The target was a pyridoxamine 5'-phosphate oxidase N-terminal domain-containing protein from Acidobacteriota.

Target sequence: MSNPMPPEIHGQKYICLTTFRKSGAGVSTPVWFGEDAGKVYVMTRSDSGKYKRLRNNPQVQIAACTIRGKIKGPQFPATVRILPSEDWLHAKQTIHRKYWLARVPFLWSKNNVYLEIVVRDTQTS

Starting minibinder sequence: SEEMEEIASFVYLYLLDQMDVPLNRRNGGGDGDDDDEEEDERLRRYYRRLIDRVLDIMEEIFRRLA

Predicted structure:
């Protein structure tokens, strides 16, 4: 049904999420992420540049990286779905399982939204 | 020191997310075209260097406390 999580992403502490400007130029940032059932979940601000870019182009790339964004593995093309509010609790819980400080609400903006990222299967057969 | 590593990652990623906020421009935002993209990249590199220095400082502080 859903594509399996690439083993190079599974269990990693950070991924580098690359979103694209209208010009095609990529903007890459390391992010915290949760995972469940082969999907990646990321929290971002609704006023962020990455959110604006995703509204224009939901096709992204993800790769495992260090905290400073040094790439540790292959790039995977992926598609982002900006989650409706009824799906936020599940996404939030996947992230809270990995990062202690994500559980502290006063540290986080009230305008957060959640992204669901699924690696695009380029090899179905 | 896992707690220290998570604190460092929170600060670093929080600051990176803050700098990814679209720049406040006057109403010429409709033509935030090529010039804005180049200026935006210059500002991102500038802020990235500052934020990396913050992480360097935090790592040094944590090293001295350990």
């Amino acid at each position: 049904m859903s594509n399996p999580m690439p083993p190079e992403i599974h269990g990693q502490k950070y991924i580098c999420l690359t979103t694209f400007r209208k010009s095609g130029a990529g903007v890459s940032t390391p992010v915290w992420f949760g995972e469940d059932a082969g999907k990646v979940y990321v929290m971002t601000r609704s006023d962020s540049g990455k959110y604006k870019r995703l509204r224009n182009n939901p096709q992204v790339q993800i790769a495992a990286c260090t905290i400073r964004g040094k790439i540790k593995g292959p790039q995977f093309p992926a598609t982002v779905r900006i989650l409706p509010s009824e799906d936020w609790l599940h996404a939030k819980q996947t992230i809270h399982r990995k990062y202690w400080l994500a559980r502290v609400p006063f540290l986080w903006s009230k305008n957060n939204v959640y992204l669901e990222i699924v690696v695009r299967d380029t090899q179905t057969s | 020191s896992e707690e220290m590593e998570e604190i460092a990652s929170f600060v670093y990623l929080y600051l990176l997310d803050q700098m990814d906020v679209p720049l406040n421009r006057r109403n010429g935002g409709g033509d935030g075209d090529d010039d804005d993209e180049e200026e935006d990249e210059r500002l991102r590199r500038y802020y990235r260097r500052l934020i990396d220095r913050v992480l360097d400082i935090m790592e040094e502080i944590f090293r001295r406390l350990a």

None of these binders was made or assayed; all structures and binding effects are predictions.

The first candidate carried D17N. Binder Asp17, in helix 1, lay against target Arg45 and formed a salt bridge with Lys50. Per the model, binding fell relative to the starting design, which remained the current lead. No reliable pose emerged, but removing the charge paired with target Lys50 was a plausible cause.

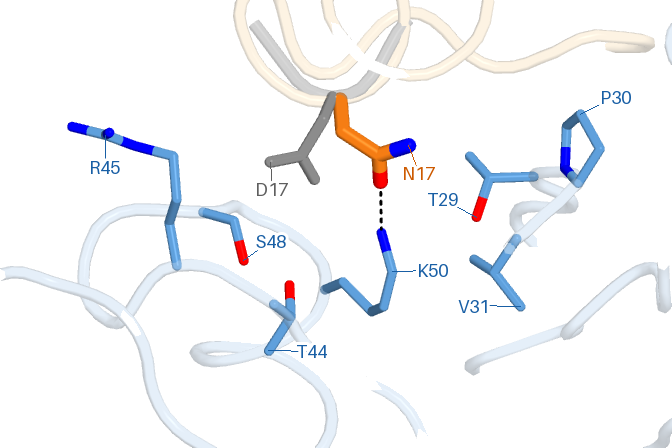
D17N near target Arg45 and Lys50, with the old side chain gray, the new one orange and target residues blue. These views use one predicted model apiece and draw its polar contacts as dashes; the discussion ignores those that don't recur across predictions.

In E6D/Y14I/E41G/D52S, binder Glu6 had contacted target Tyr99 and hydrogen-bonded to the backbone of Trp100 and Leu101, while binder Glu41 had paired with target Arg21. Binder Tyr14 and Asp52 had only grazed target Leu107 and Arg68, respectively. The combination appeared unfavorable to predicted binding and was dropped. Its pose was uncertain, and no single substitution could be blamed.

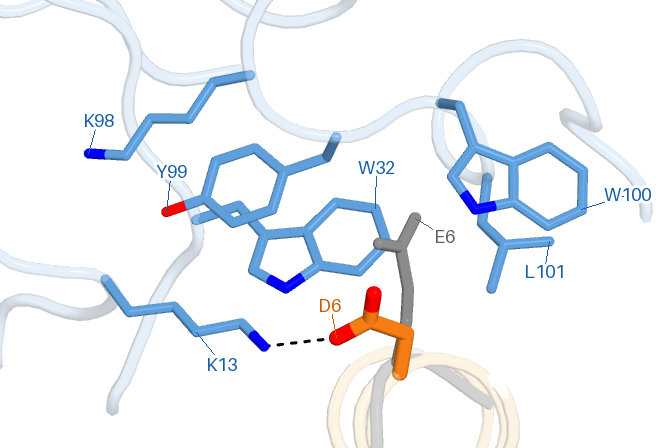
E6D beside target Tyr99, Trp100 and Leu101.

Q18L replaced a binder glutamine that hydrogen-bonded to target Arg45. Versus the current lead, this candidate was predicted to bind about equally well, and it was not adopted. The leucine made no persistent target contact, suggesting that the hydrogen bond had contributed little.

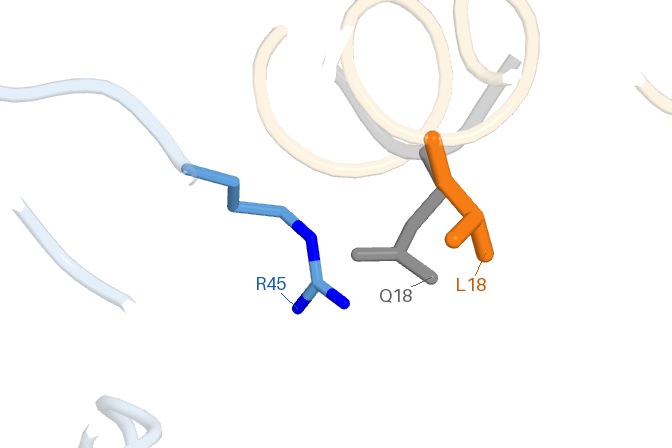
Q18L beside target Arg45.

E59Q neutralized binder Glu59, a helix 2 residue salt-bridged to target Arg68. Predicted affinity was essentially retained, and the lead was unchanged. The glutamine hydrogen-bonded to the same arginine, which may have compensated for the missing charge.

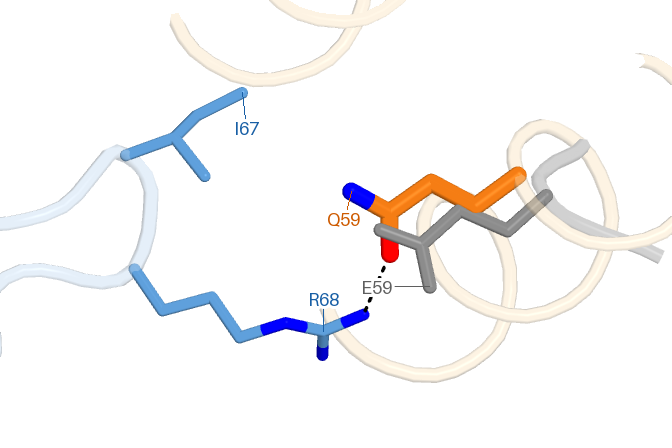
E59Q near target Ile67 and Arg68.

D40E lengthened binder Asp40, which formed a salt bridge from helix 2 to target Arg21. So modified, the binder was predicted to engage the target more readily and became the current lead. Glu40 kept the bridge, while binder Glu6 and the backbone of binder Asp17 gained hydrogen bonds to target Trp100 and Arg45, respectively. Binder Arg44 also no longer lay near the like-charged target Arg53. The benefit may have come from these indirect adjustments.

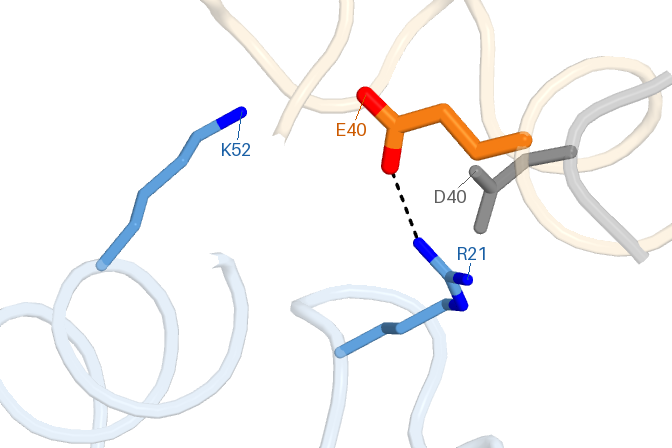
D40E near target Arg21 and Lys52.

In S9F/F10S/R44S/E59D, binder Ser9 had hydrogen-bonded to target Tyr14 and Trp32, and binder Phe10 had nestled among target Trp32, Leu101, Leu107 and Trp108. Binder Arg44 had contacted target Val27 and Ser28, and binder Glu59 had paired with target Arg68. When these substitutions were made, computed binding dropped sharply, and they were discarded. The complex could not be modelled with confidence. Crowding a polar site while emptying a hydrophobic one could explain the loss, although neither effect was isolated.

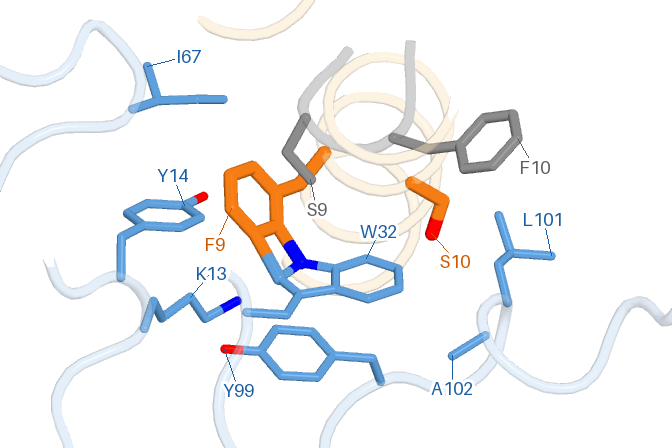
S9F/F10S among target Tyr14, Trp32, Ile67 and Leu101.

E41R reversed the charge of binder Glu41, a salt-bridge partner of target Arg21. Modelled binding moved downward, so the glutamate stayed. The new arginine found no stable partner, and binder Pro22 lost contact with target Lys52. A cation was probably ill-suited to this basic patch.

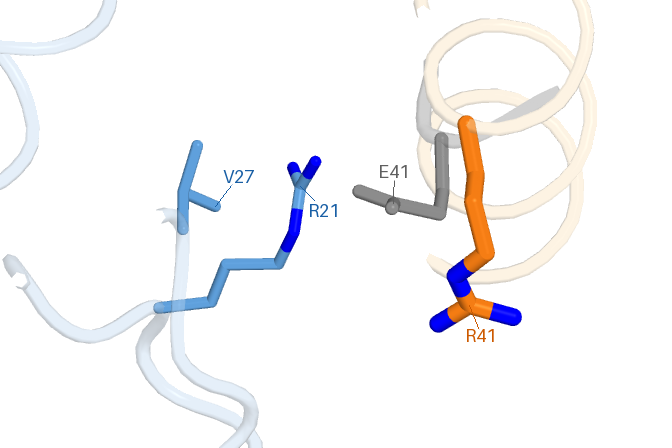
E41R near target Arg21 and Val27.

D35E altered binder Asp35, a loop residue with no lasting target contact. It seemed inconsequential for predicted binding and was not kept. The glutamate likewise remained unengaged, consistent with a conservative change outside the interface.

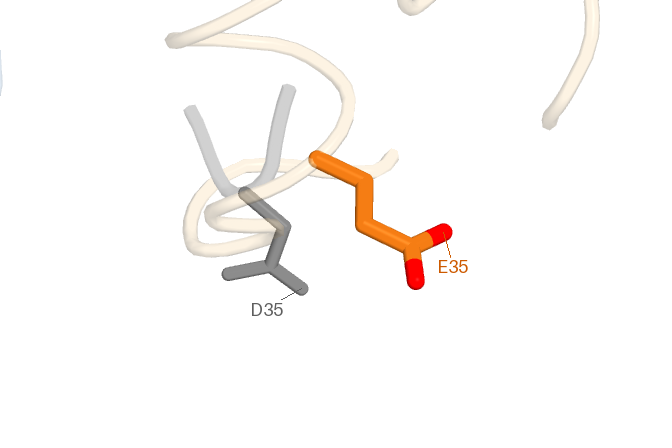
D35E, with the old binder laid onto the new pose and no target residue close enough to draw.

D52V replaced binder Asp52, which only brushed target Arg68 from helix 2. Versus the current lead, the candidate was predicted to bind far worse and was rejected. It yielded no trustworthy pose, and the marginal original contact did not explain so large a loss.

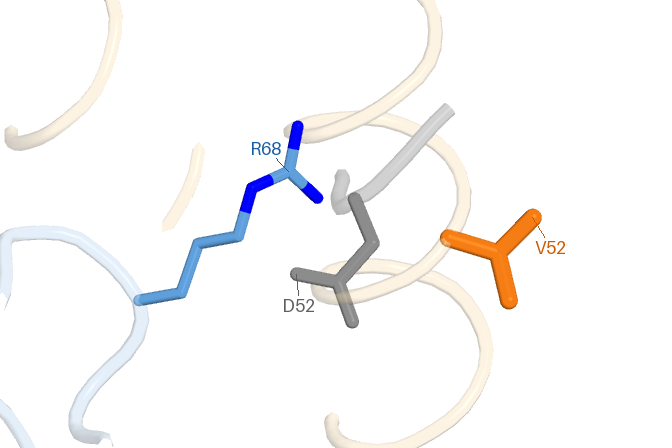
D52V near target Arg68, with the variant laid onto the earlier design's pose.

F10A/Y14F/E40Q/E59S changed binder Phe10, in the hydrophobic patch around target Trp32, and binder Tyr14, which skimmed target Leu107 and Trp108. It also neutralized binder Glu40 and Glu59, the partners of target Arg21 and Arg68. Predicted affinity was greatly diminished, and the lead stood. No dependable pose was obtained. Loss of the Phe10 ring was a reasonable suspect, but could not be separated from the other changes.

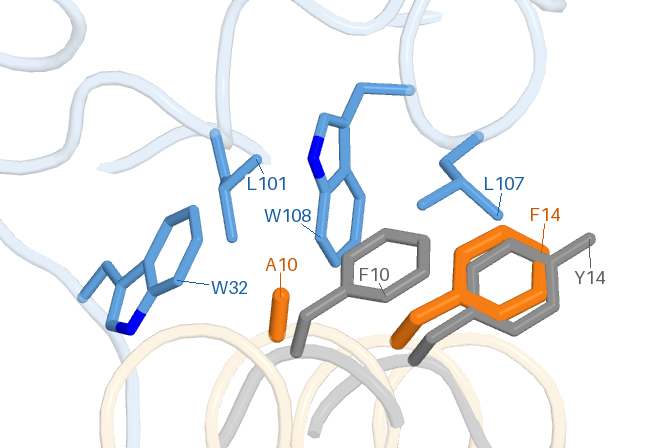
F10A/Y14F near target Trp32, Leu101, Leu107 and Trp108.

P22H replaced binder Pro22, which rested against target Ser48, Gly49 and Lys52 late in helix 1. With this substitution, the binder was predicted to bind much more readily and became the current lead. The histidine itself made no steady contact, but neighboring Val21 now lay against target Arg45, Asp47 and Ser48, although the hydrogen bonds gained with D40E disappeared. Removing proline's backbone constraint may have let this end of the helix settle more favorably.

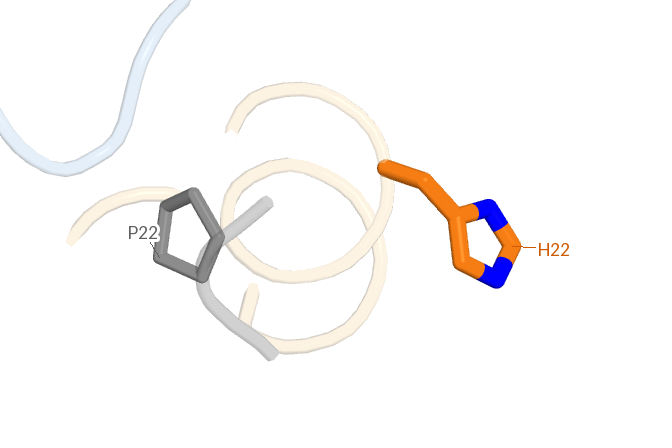
P22H, with the old binder laid onto the new pose and no target residue within drawing range.

In S9D/L16T/E40D/V54I, binder Ser9 had hydrogen-bonded to target Tyr14 and Trp32. Binder Leu16 and Glu40 had contacted target Pro30 and Arg21, respectively, whereas binder Val54 had no regular partner. On making these substitutions, predicted binding went down, and none was kept. Binder Asp9 bonded to target Tyr14 but not Trp32, binder Thr16 shifted to target Thr29, and binder Glu6 lost its hydrogen bonds to the target backbone. Disturbed anchoring of helix 1 was a possible cause.

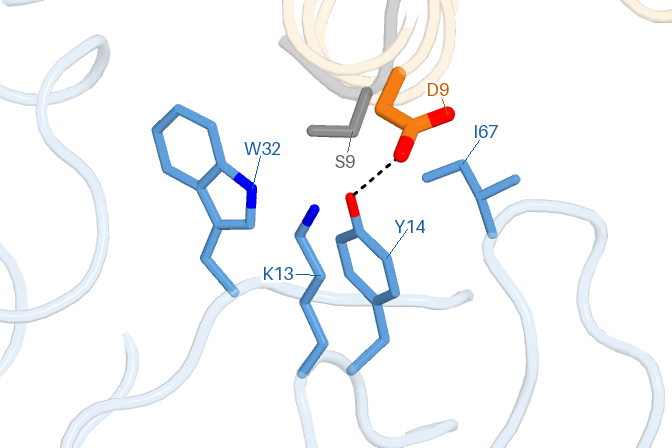
S9D among target Tyr14, Trp32 and Ile67.

E6L/S9L/D17E/D52E put leucines at binder Glu6, which bonded to the backbone of target Trp100 and Leu101, and binder Ser9, which bonded to target Tyr14 and Trp32. It also lengthened binder Asp17, paired with target Lys50, and binder Asp52, at the fringe of target Arg68. Per the model, binding fell steeply, and the candidate was set aside. Both leucines packed against the target, and binder Glu17 kept its bridge while adding hydrogen bonds to target Thr44 and Arg45. These contacts apparently could not replace the lost polar anchors, though individual effects were unresolved.

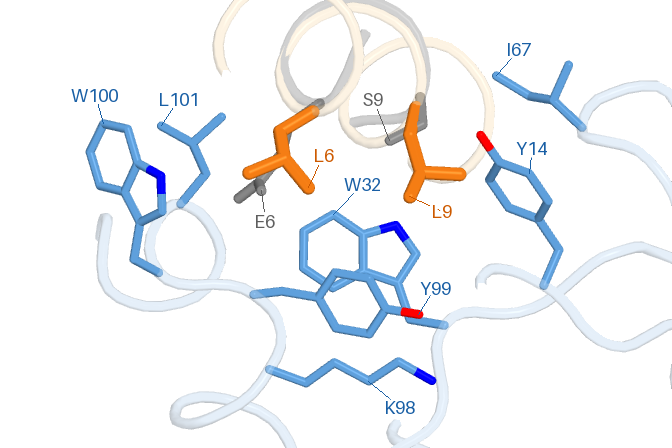
E6L/S9L near target Tyr14, Trp32, Trp100 and Leu101.

E40D alone shortened binder Glu40, still bridged to target Arg21. The reversion seemed to matter little for predicted binding, and the lead kept Glu40. The aspartate preserved the bridge, suggesting that glutamate's earlier advantage depended on context and had faded after P22H.

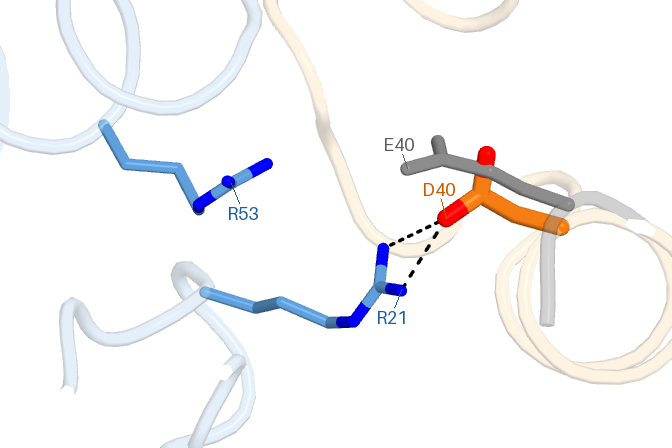
E40D near target Arg21 and Arg53.

R44W replaced binder Arg44, which touched target Val27 close to the like charges of target Arg21 and Arg53. Against the current lead, it was predicted to bind worse and was not retained. The tryptophan contacted target Val27 and Thr29. Added packing and relief of repulsion would ordinarily help, so the contacts left this result unexplained.

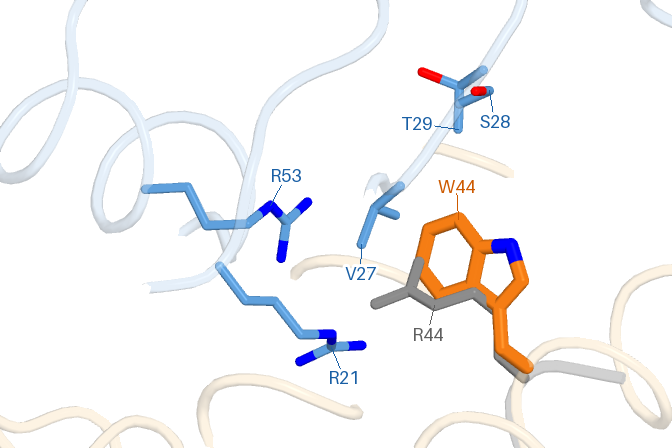
R44W among target Arg21, Val27, Thr29 and Arg53.

E37V replaced binder Glu37, which leaned on target Arg21 and hydrogen-bonded to Ser23. Computed affinity was roughly maintained, leaving the lead unchanged. The valine kept only the packing, while binder loop residues Gly30 and Asp31 reached target Lys52 and Lys22, perhaps offsetting the lost bond.

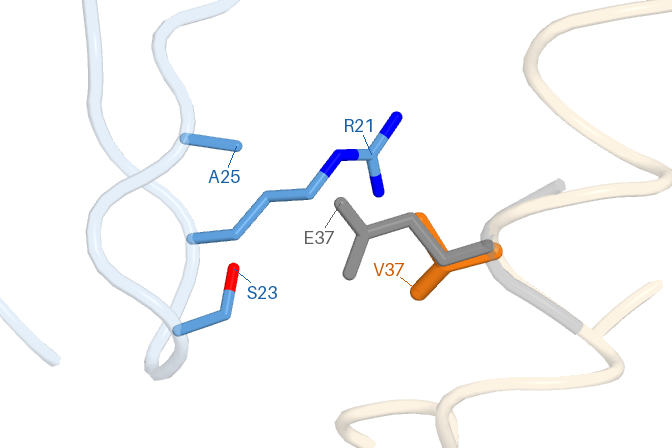
E37V near target Arg21, Ser23 and Ala25.

In E3D/Y14Q/R25A/L50P, binder Glu3 and Leu50 had lacked stable target contacts, and binder Tyr14 had scarcely reached target Leu107. Binder Arg25 had paired with target Asp47 while lying near target Arg45. Thus altered, the binder was predicted to bind more readily, and the whole set entered the current lead. Binder Asp3 hydrogen-bonded to target Trp100, binder Gln14 met target Trp108, and binder Asp31 engaged target Lys22 and Asn56, although binder Asp20 lost its bridge to target Lys50. The new alanine and proline made no sustained contacts. The added interactions and reduced repulsion near target Arg45 may both have helped, but no substitution could be credited alone.

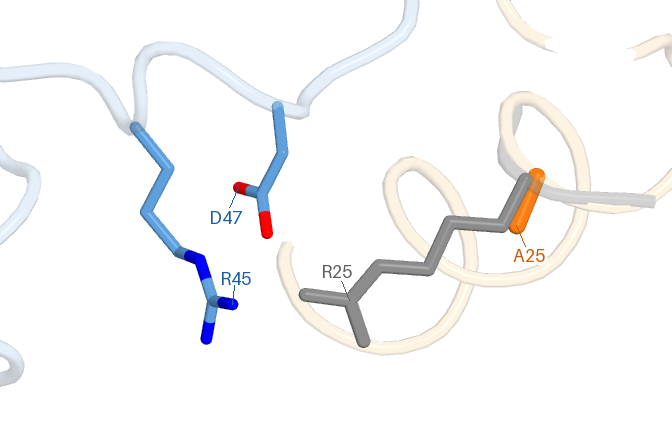
R25A beside target Arg45 and Asp47.

F10I exchanged binder Phe10, seated among target Trp32, Leu101, Leu107 and Trp108, for a branched aliphatic residue. When it was introduced, modelled binding declined, so Phe10 stayed. The isoleucine touched target Trp32, Leu101 and Pro105 but missed Leu107 and Trp108, and binder Ser9 lost its bond to target Tyr14. The patch apparently preferred the reach of an aromatic ring, consistent with the earlier candidates bearing serine or alanine here.

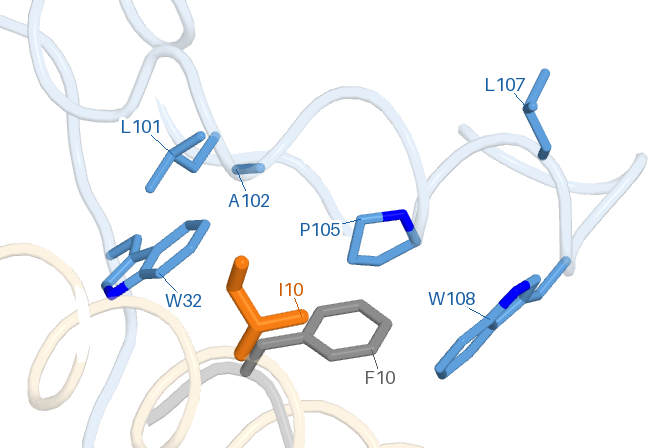
F10I among target Trp32, Leu101, Pro105, Leu107 and Trp108.

In A8L/E37P/R48K/E59L, binder Ala8 had grazed target Ile67, and binder Glu37 had contacted target Arg21 and Ser23. Binder Arg48 and Glu59 had held target Arg68 through its backbone and its charge, respectively. Per the model, binding decreased, and the lead was kept. Binder Lys48 made no stable contact, the other new residues touched only lightly, and the binder loop lost salt bridges to target Lys22 and Lys52. The combined loss of polar contacts was the likely reason.

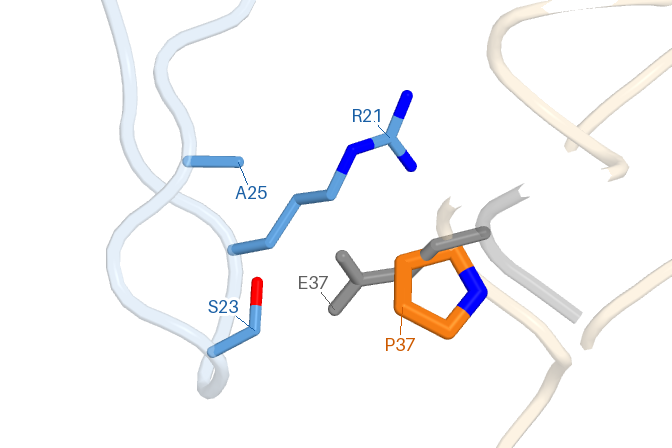
E37P near target Arg21, Ser23 and Ala25.

The best design overall carried E3D/Y14Q/P22H/R25A/D40E/L50P. It was predicted to bind far better than the starting design, with a confidently modelled interface.

Final sequence: SEDMEEIASFVYLQLLDQMDVHLNARNGGGDGDDDDEEEEERLRRYYRRPIDRVLDIMEEIFRRLA

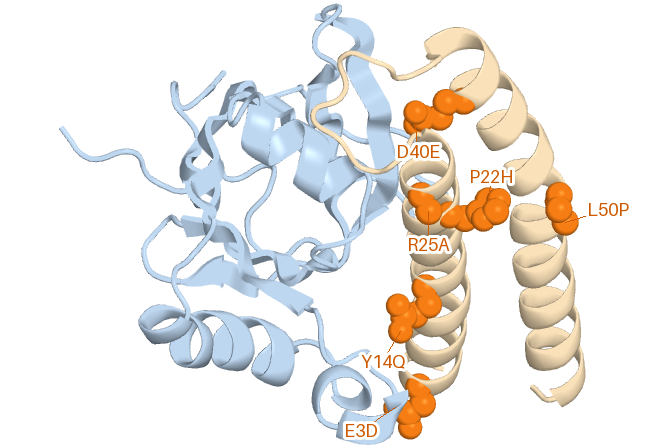
The final complex, with the target pale blue, the binder pale orange and side chains differing from the start as orange spheres.

Overall, the predictions favored a helix 1 that combined hydrophobic packing with polar anchors. Its core was an aromatic Phe10 against target Trp32, Leu101, Leu107 and Trp108, with binder Tyr12, Leu13 and Leu16 packing nearby. Binder Glu6 bonded to the backbone of target Trp100 and Leu101, and the small binder Ser9 to target Tyr14 and Trp32, although both were varied only in combinations. Farther along, the predictions favored histidine over proline at binder position 22, with binder Val21 supplying the packing.

Around this core, the favored design met the basic target surface with acids: binder Asp17 at target Lys50, binder Asp20 at target Arg53, binder Glu40 at target Arg21 and Arg53, binder Asp56 and Glu59 at target Arg68, and loop aspartates at target Lys22 and Lys52. Q18L, D35E, E37V and E59Q were individually tolerated. The predictions argued against neutralizing binder Asp17, reversing the charge of Glu41, shrinking Phe10, or placing tryptophan at position 44 or valine at position 52, and more tentatively against bulky hydrophobic residues at binder positions 6 and 9.